Engineer: The binder covers a surface made of a strand, the helix beside it and an extended stretch near the end of the chain. The target is a VWFA domain-containing protein from Bacteroidales, possibly just one domain of it, and the binder is an 87-residue minibinder.

Target sequence: MHLILMIDTSGSMQGQKIGSVNDAMENLIADLSAYSGNGDEVFIAVEFFSRNVKWMDDNFIWINSFEWKEPICTGMTSLGKACLSLAEFINSMKDKEVRIVLLSDGCPTDDYDEGISMLETIPGFISSNRYAIAIGNDADMPSLVKFTADQDKVFQVTDLDNLLAAIKMAAIPKDALPETMSTPQADVNTEDDEWA

Starting binder: GLEEQMREIHEKIRVYNAPFEITFLGPDEIVLQSDKNKVYVFNSDQLEMLIEFLEEQLPRLSPKERRRTKEFIEFLKEALRRLRERQ

Folding the sequences together gives this model.
Amino acid sequence: MHLILMIDTSGSMQGQKIGSVNDAMENLIADLSAYSGNGDEVFIAVEFFSRNVKWMDDNFIWINSFEWKEPICTGMTSLGKACLSLAEFINSMKDKEVRIVLLSDGCPTDDYDEGISMLETIPGFISSNRYAIAIGNDADMPSLVKFTADQDKVFQVTDLDNLLAAIKMAAIPKDALPETMSTPQADVNTEDDEWA
Amino acid sequence: GLEEQMREIHEKIRVYNAPFEITFLGPDEIVLQSDKNKVYVFNSDQLEMLIEFLEEQLPRLSPKERRRTKEFIEFLKEALRRLRERQ
């Protein structure tokens, strides 16, 4: 599995938000290392975006060798630039199936429409499995839904104690998750309408 | 906090009969999620507190709201049973 994390490091992330991200990442790396040891190999790449874009490493790193480095949070939210940089990164890849998790607490401050439109032309992005995590109440939900192309793949986290769980749900493939339950679908009318 | 989350969940069930999904993430951790992209995280003790909170609301609910809430309580009790078996 090849995992890309796109992490908003704008000024609004400073303090409790980035602190919770740092804690969540240390725990996620431990879980992914255990997952990799029991099955599919895991490779990770991390992109930070604020006013500008910075990758932690210039390539995918094997999860067992990956070291989290805490970012500095300052400046604006250049999600458009982050998208352009992601397009370049994915294009440098040879036919790798990628999973992408976008973490943001705010609104894009640059030309996001241009950036996301470029990504939508990239075959590796079109075929990718994409999730987004809206941190707090101020994240631009429409931008995140556009990124994932599926509103069910956007998770809102208003209580930072829930951030790690949301990141795990986004980063770990569903077939590797142990179990789910859904509320019973009590359908009063569907069979009555079709079979009476 | 937890009280605010419990009230929000109760409203989603009582007023909207919202569907929920539970994902078991760890030995003592579930994620409860509705189709509105809101994520709630509970351990077994907190899940028991949610069940007790909802049970305390039942006498004050209309028959329709009470039925919805009772059905959801049974869903949560099954999740709690499974979560405790993982311990």

Analyst: All structures and outcomes here come from computation, not experiment. Mutations are always in the binder, and each variant is compared with the parent sequence, the best design up to that point.

Engineer: What about N37L, V41T and F72L? N37 hydrogen-bonds to the backbone of target Q151 and Q156, V41 rests against target N162 and A165, and F72 against target T183.

Analyst: The variant is predicted to be damaging. No reliable binding arrangement emerges, so the blame cannot be assigned, though leucine lacks the hydrogen-bonding side chain of N37.

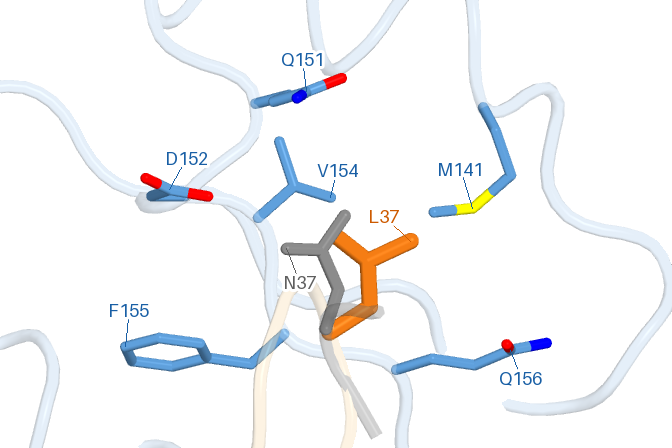
N37L near target Q151, V154 and Q156, with the old side chain gray, the new one orange and target residues blue. Throughout, dashed lines are the polar contacts of just the one model drawn; the text goes by what most predictions agree on, which may be fewer bonds.

Engineer: And Q5K, F20H and V31Q? Q5 hydrogen-bonds to target D159, F20 bonds through its backbone to target T183, and V31 touches target M169.

Analyst: These are predicted to be damaging too, again with an uncertain placement. Swapping the hydrophobic F20 and V31 for more polar residues may weaken packing.

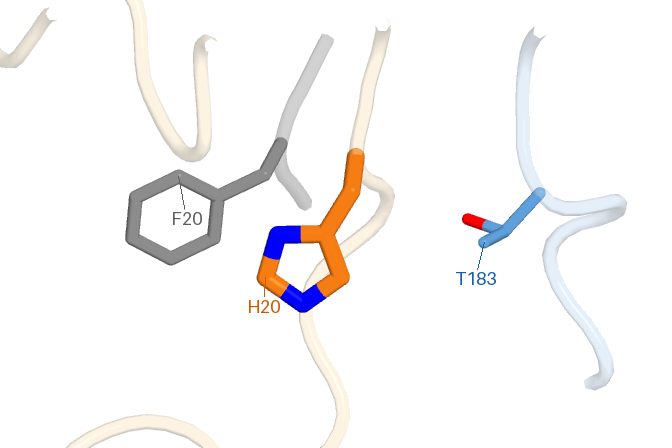
F20H beside target T183.

Engineer: How do P19R, Q33L and F75W fare? P19 grazes target T183, Q33 meets target F155, and F75 lies across target M181, S182 and T183.

Analyst: They are predicted to be strongly advantageous, and all enter the parent sequence. R19 hydrogen-bonds to target Q185 and the T183 backbone, while L33 offers target F155 a nonpolar partner. W75 extends to target P184 and bonds to the S182 backbone, which a phenylalanine ring cannot do. Each could contribute.

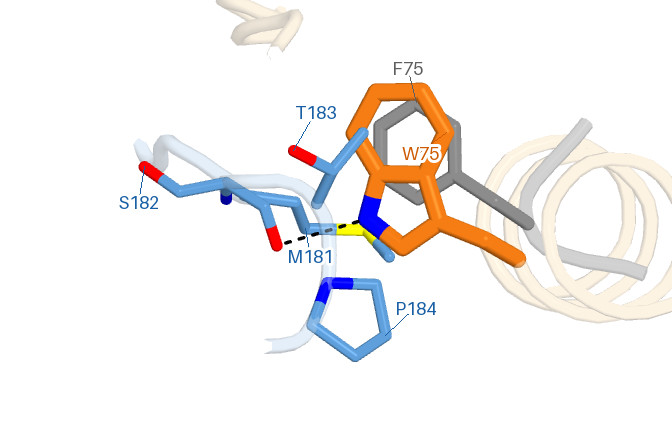
F75W against target M181, S182, T183 and P184.

Engineer: Take Y16N, N37K and R68K. Y16 has no persistent target contact, N37 now bonds to the backbone of target D152, V154 and Q156, and R68 forms a salt bridge with target D192.

Analyst: The prediction is that they are damaging. K37 keeps the backbone pairing with target Q156 but turns toward M141, giving up the bonds to D152 and V154. K68 loses the salt bridge. Asparagine's short amide probably suits that stretch of target backbone better.

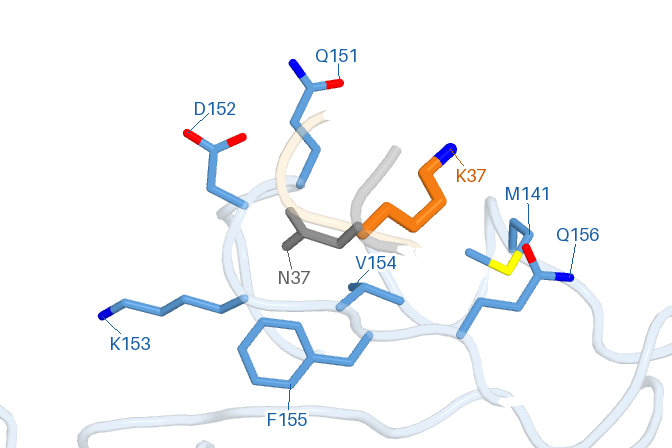
N37K near target M141, D152, V154 and Q156.

Engineer: What of K38E and W75Q? K38 hydrogen-bonds to target T158, and W75 covers target M181 through P184.

Analyst: This pair is predicted to be damaging. E38 shifts to target Q156, and Q75 disengages from the target. Glutamine can hydrogen-bond, but presumably cannot replace the broad ring surface.

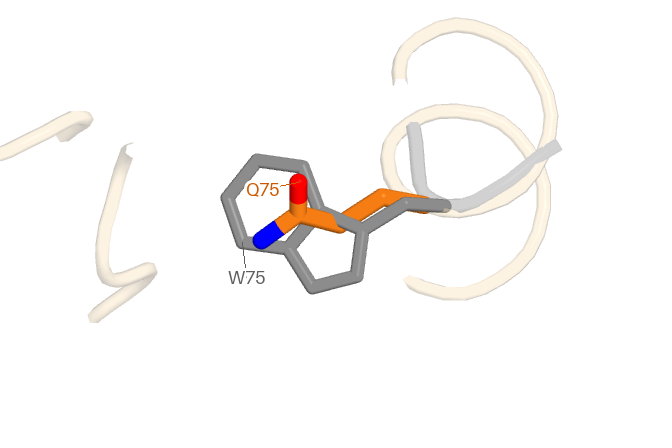
W75Q, with the old binder laid onto the new pose and no target residue close enough to draw.

Engineer: Consider F20S, V31I and R86I. F20's backbone bonds to target T183, V31 touches target M169, and R86 pairs with the charge of target E179.

Analyst: Together they are predicted to be severely damaging. S20 retains the backbone bonds, I31 adds contact with target A165, and I86 loses the salt bridge. That loss may matter, or the F20 ring may support the binder's own fold.

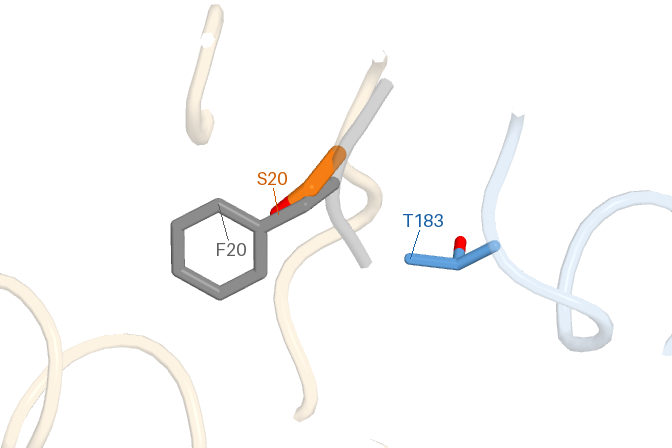
F20S next to target T183.

Engineer: And R19L, R68L and R86V? R19 bonds to target T183 and Q185, while R68 and R86 form salt bridges with target D192 and E179, respectively.

Analyst: Removing these arginines is predicted to be damaging. L19 only leans on target Q185, and both salt bridges vanish. Nonpolar side chains seem poor partners for this polar, acidic stretch.

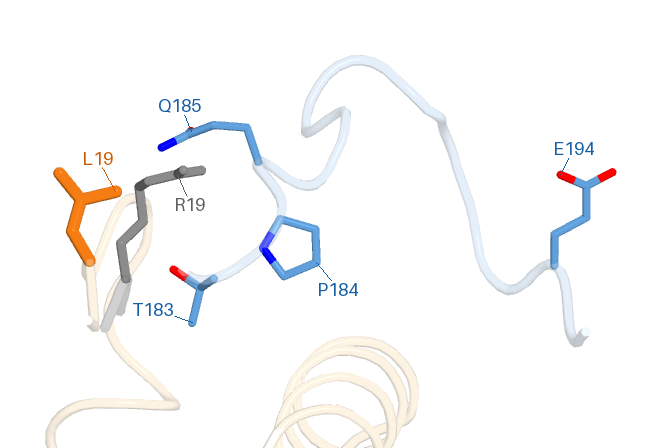
R19L near target T183, P184 and Q185.

Engineer: What happens with N17G, I22L and V41A? N17 makes no lasting target contact, I22 pairs by its backbone with target M181, and V41 sits against target N162 and A165.

Analyst: The variant is predicted to be advantageous and becomes the parent sequence. G17 stays off the target, L22 keeps the pairing, and A41's backbone bonds to target N162. Binder G1 also gains a bond to target D159, and binder E29 a salt bridge with target K168. A smaller residue at 41 may let the binder settle nearer the helix, although its effect is not isolated.

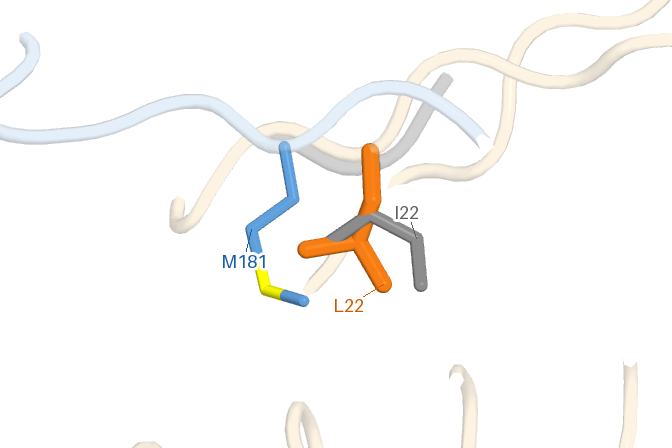
I22L alongside target M181.

Engineer: How about A41E and R86Q? A41 has that bond to target N162, and R86 its salt bridge with target E179.

Analyst: A heavily damaging effect is predicted, with no dependable placement. Glutamate may crowd the helix and repel nearby target D161, while glutamine removes the positive charge at 86.

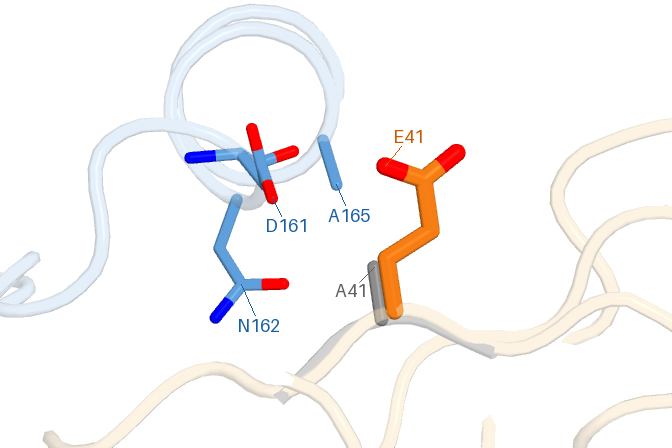
A41E by target D161, N162 and A165.

Engineer: Then E52R, E78Q and E85A? Of these, only E78 consistently touches the target, at M181.

Analyst: They are predicted to be tolerated, with essentially no change, so the parent sequence stays. Q78 just brushes target M181. Binder R86 trades its salt bridge for contact with target P178, suggesting that the bridge is not indispensable.

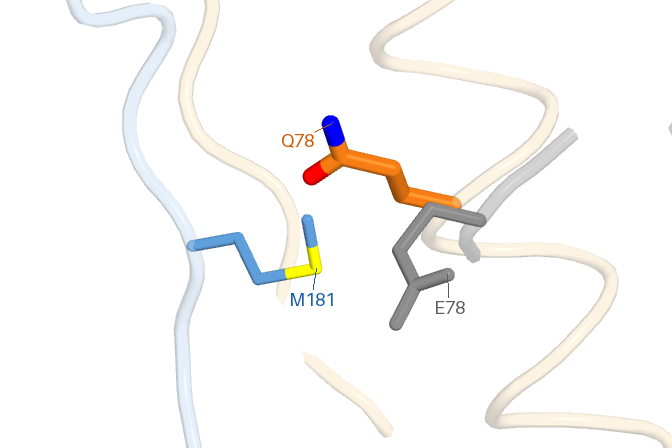
E78Q beside target M181.

Engineer: What do G1E and F72I do? G1's backbone bonds to target D159, and F72 contacts target T183.

Analyst: They are predicted to be very damaging. I72 still reaches target T183, but E1 loses the bond to target D159. Repulsion between the acids is plausible, as is a need for the ring at 72, since the F72L variant also suffers.

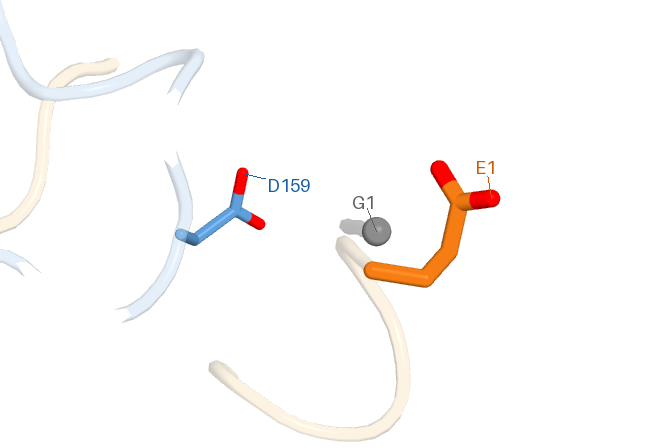
G1E near target D159.

Engineer: Take F20M, K38F and Y40E. F20 bonds to and rests on target T183, K38 does likewise with target T158, and Y40 skims target N162.

Analyst: The combination is predicted to be severely damaging, and its position on the target becomes unclear. Phenylalanine cannot supply lysine's hydrogen bond, and losing the F20 and Y40 rings might unsettle the binder itself.

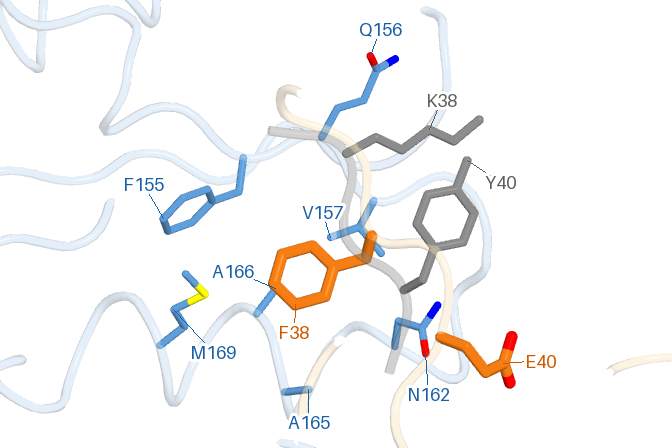
K38F and Y40E near target F155, Q156, V157 and N162.

Engineer: And R19S, F24N and K38N? R19 now lies against target Q185, F24 pairs with the target E179 backbone and contacts M181, and K38 bonds to target T158.

Analyst: Here the prediction is strongly damaging. S19 and N38 make only glancing contact, and N24 shifts to target P178, losing the pairing. The F24 ring may help hold the strands together.

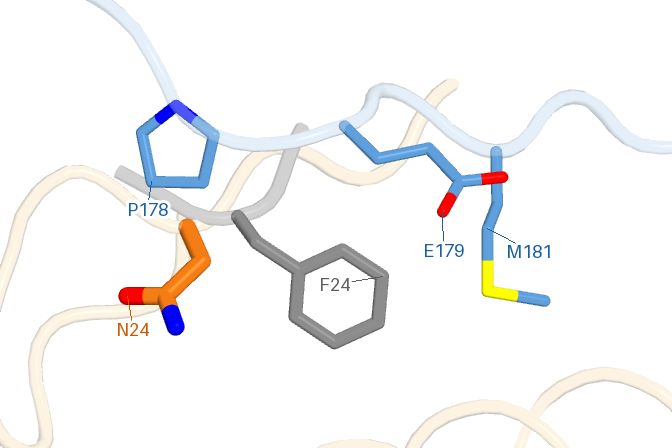
F24N with target P178, E179 and M181.

Engineer: What about Q5M, R19Q and E52R? Q5 hydrogen-bonds to target D159 and N162, R19 touches target Q185, and E52 is off the interface.

Analyst: This variant is also predicted to be highly damaging. Q19 bonds to target T183, but M5 loses glutamine's hydrogen bonds. Since E52R appears in a tolerated variant, the changes at 5 and 19 are likelier causes.

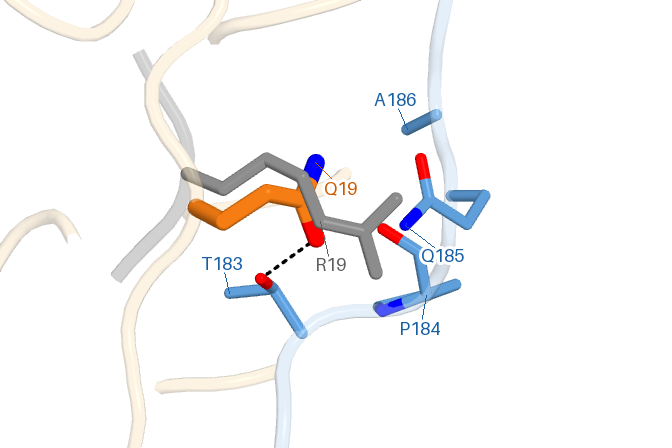
R19Q near target T183, P184 and Q185.

Engineer: How do Y16A and E85A fare? Neither old residue holds a contact with the target.

Analyst: They are predicted to be damaging. Neither alanine engages the target, so direct contacts do not explain it. With E85A tolerated earlier and the Y16N variant also suffering, Y16 may support the binder's shape.

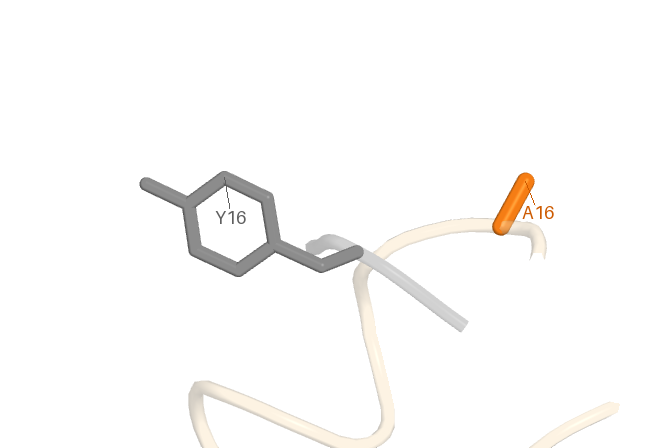
Y16A, with the old binder overlaid on the new pose and no target residue near enough to show.

Engineer: Consider L22V, F24A and R86F. L22 pairs with the target M181 backbone, F24 contacts target E179 and M181, and R86 bridges to target E179.

Analyst: The set is predicted to be damaging. V22 keeps its pairing, but F86 disengages, and A24 slips to target P178 just as N24 does. That repetition suggests position 24 needs its large hydrophobic side chain.

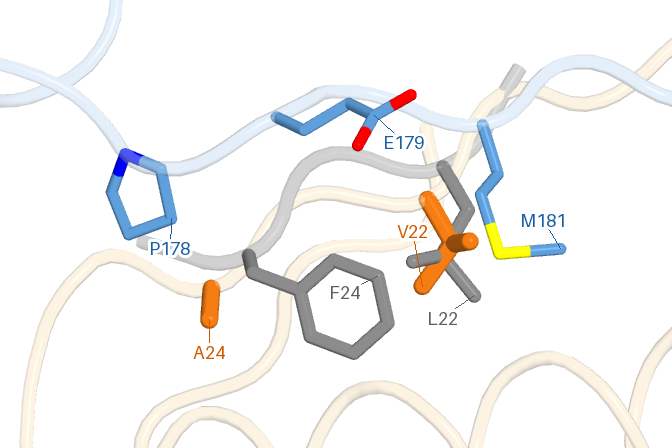
L22V and F24A along target P178, E179 and M181.

Engineer: And Q5L with L25R? Q5 bonds to target D159 and N162, and L25 nestles against target A165, K168 and M169.

Analyst: Their predicted effect is severely damaging. L5 touches target D159 without hydrogen bonding. R25 bonds to the target K168 backbone and still meets M169, but leaves A165. A positive charge probably fits poorly on this largely nonpolar patch next to a lysine.

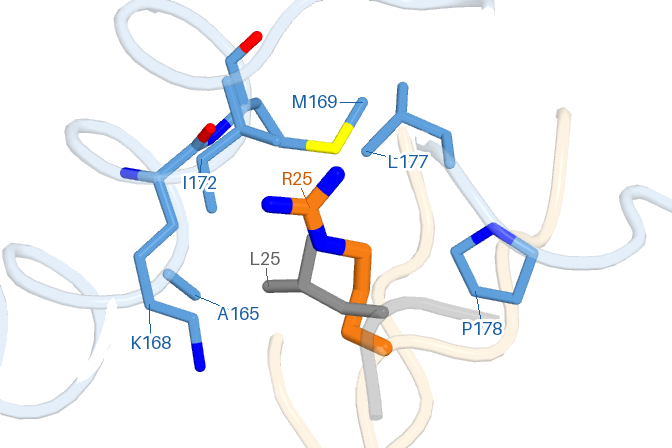
L25R against target A165, K168 and M169.

Engineer: What of S34D and A79G? S34 has no regular target contact, and A79 touches target M181.

Analyst: The pair is predicted to be advantageous and joins the parent sequence. D34 stays off the target, G79 scarcely reaches target M181, and binder K38 gains contact with target Q156. Glycine might leave more room for the methionine, but the contacts offer no clear explanation.

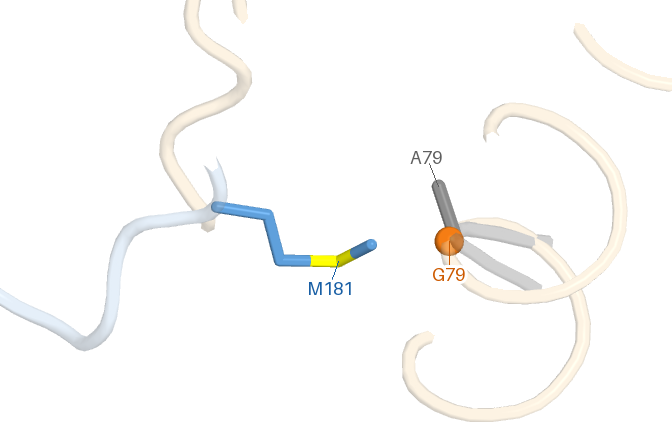
A79G beside target M181.

Engineer: Which design comes out best overall?

Analyst: That variant, which carries N17G, P19R, I22L, Q33L, S34D, V41A, F75W and A79G. It is predicted to bind far better than the start, with a confidently modelled interface.

Final binder: GLEEQMREIHEKIRVYGARFELTFLGPDEIVLLDDKNKVYAFNSDQLEMLIEFLEEQLPRLSPKERRRTKEFIEWLKEGLRRLRERQ

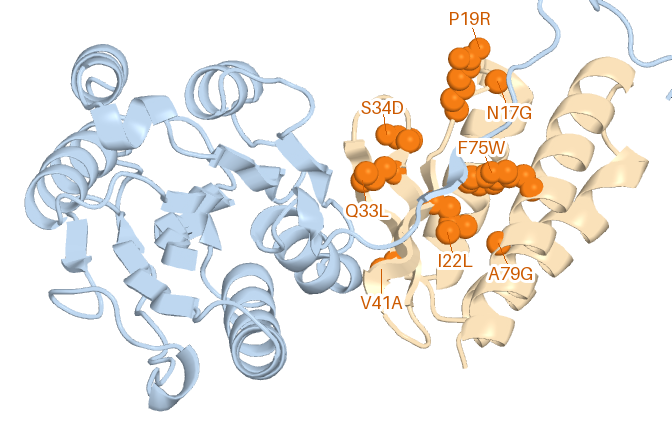
The whole final complex, with the target pale blue, the binder pale orange and side chains that differ from the start as orange spheres.

Engineer: So what does this target want from a binder?

Analyst: The predictions favor backbone pairing at both edges of the site: binder positions 20, 22 and 24 along target E179 to T183, and 37 and 39 at target Q156. Around the first pairing they favor aromatic residues, F20, F24, F72 and W75, with R19 nearby and R82 and R86 facing target E179. Between the pairings they favor nonpolar side chains, with L25 on the target helix and L33 and V39 on target F155. Hydrogen bonders suit the polar edge: Q5 at target D159 and N162, N37 at the target D152 and V154 backbone, and K38 at target T158. Small residues appear to suit 41 and 79.

They disfavor acids at 1 and 41, a positive charge at 25, nonpolar replacements for the hydrogen bonders, and loss of the aromatic rings, including Y16 outside the interface. Because mutations come in groups, each single-position preference remains an inference.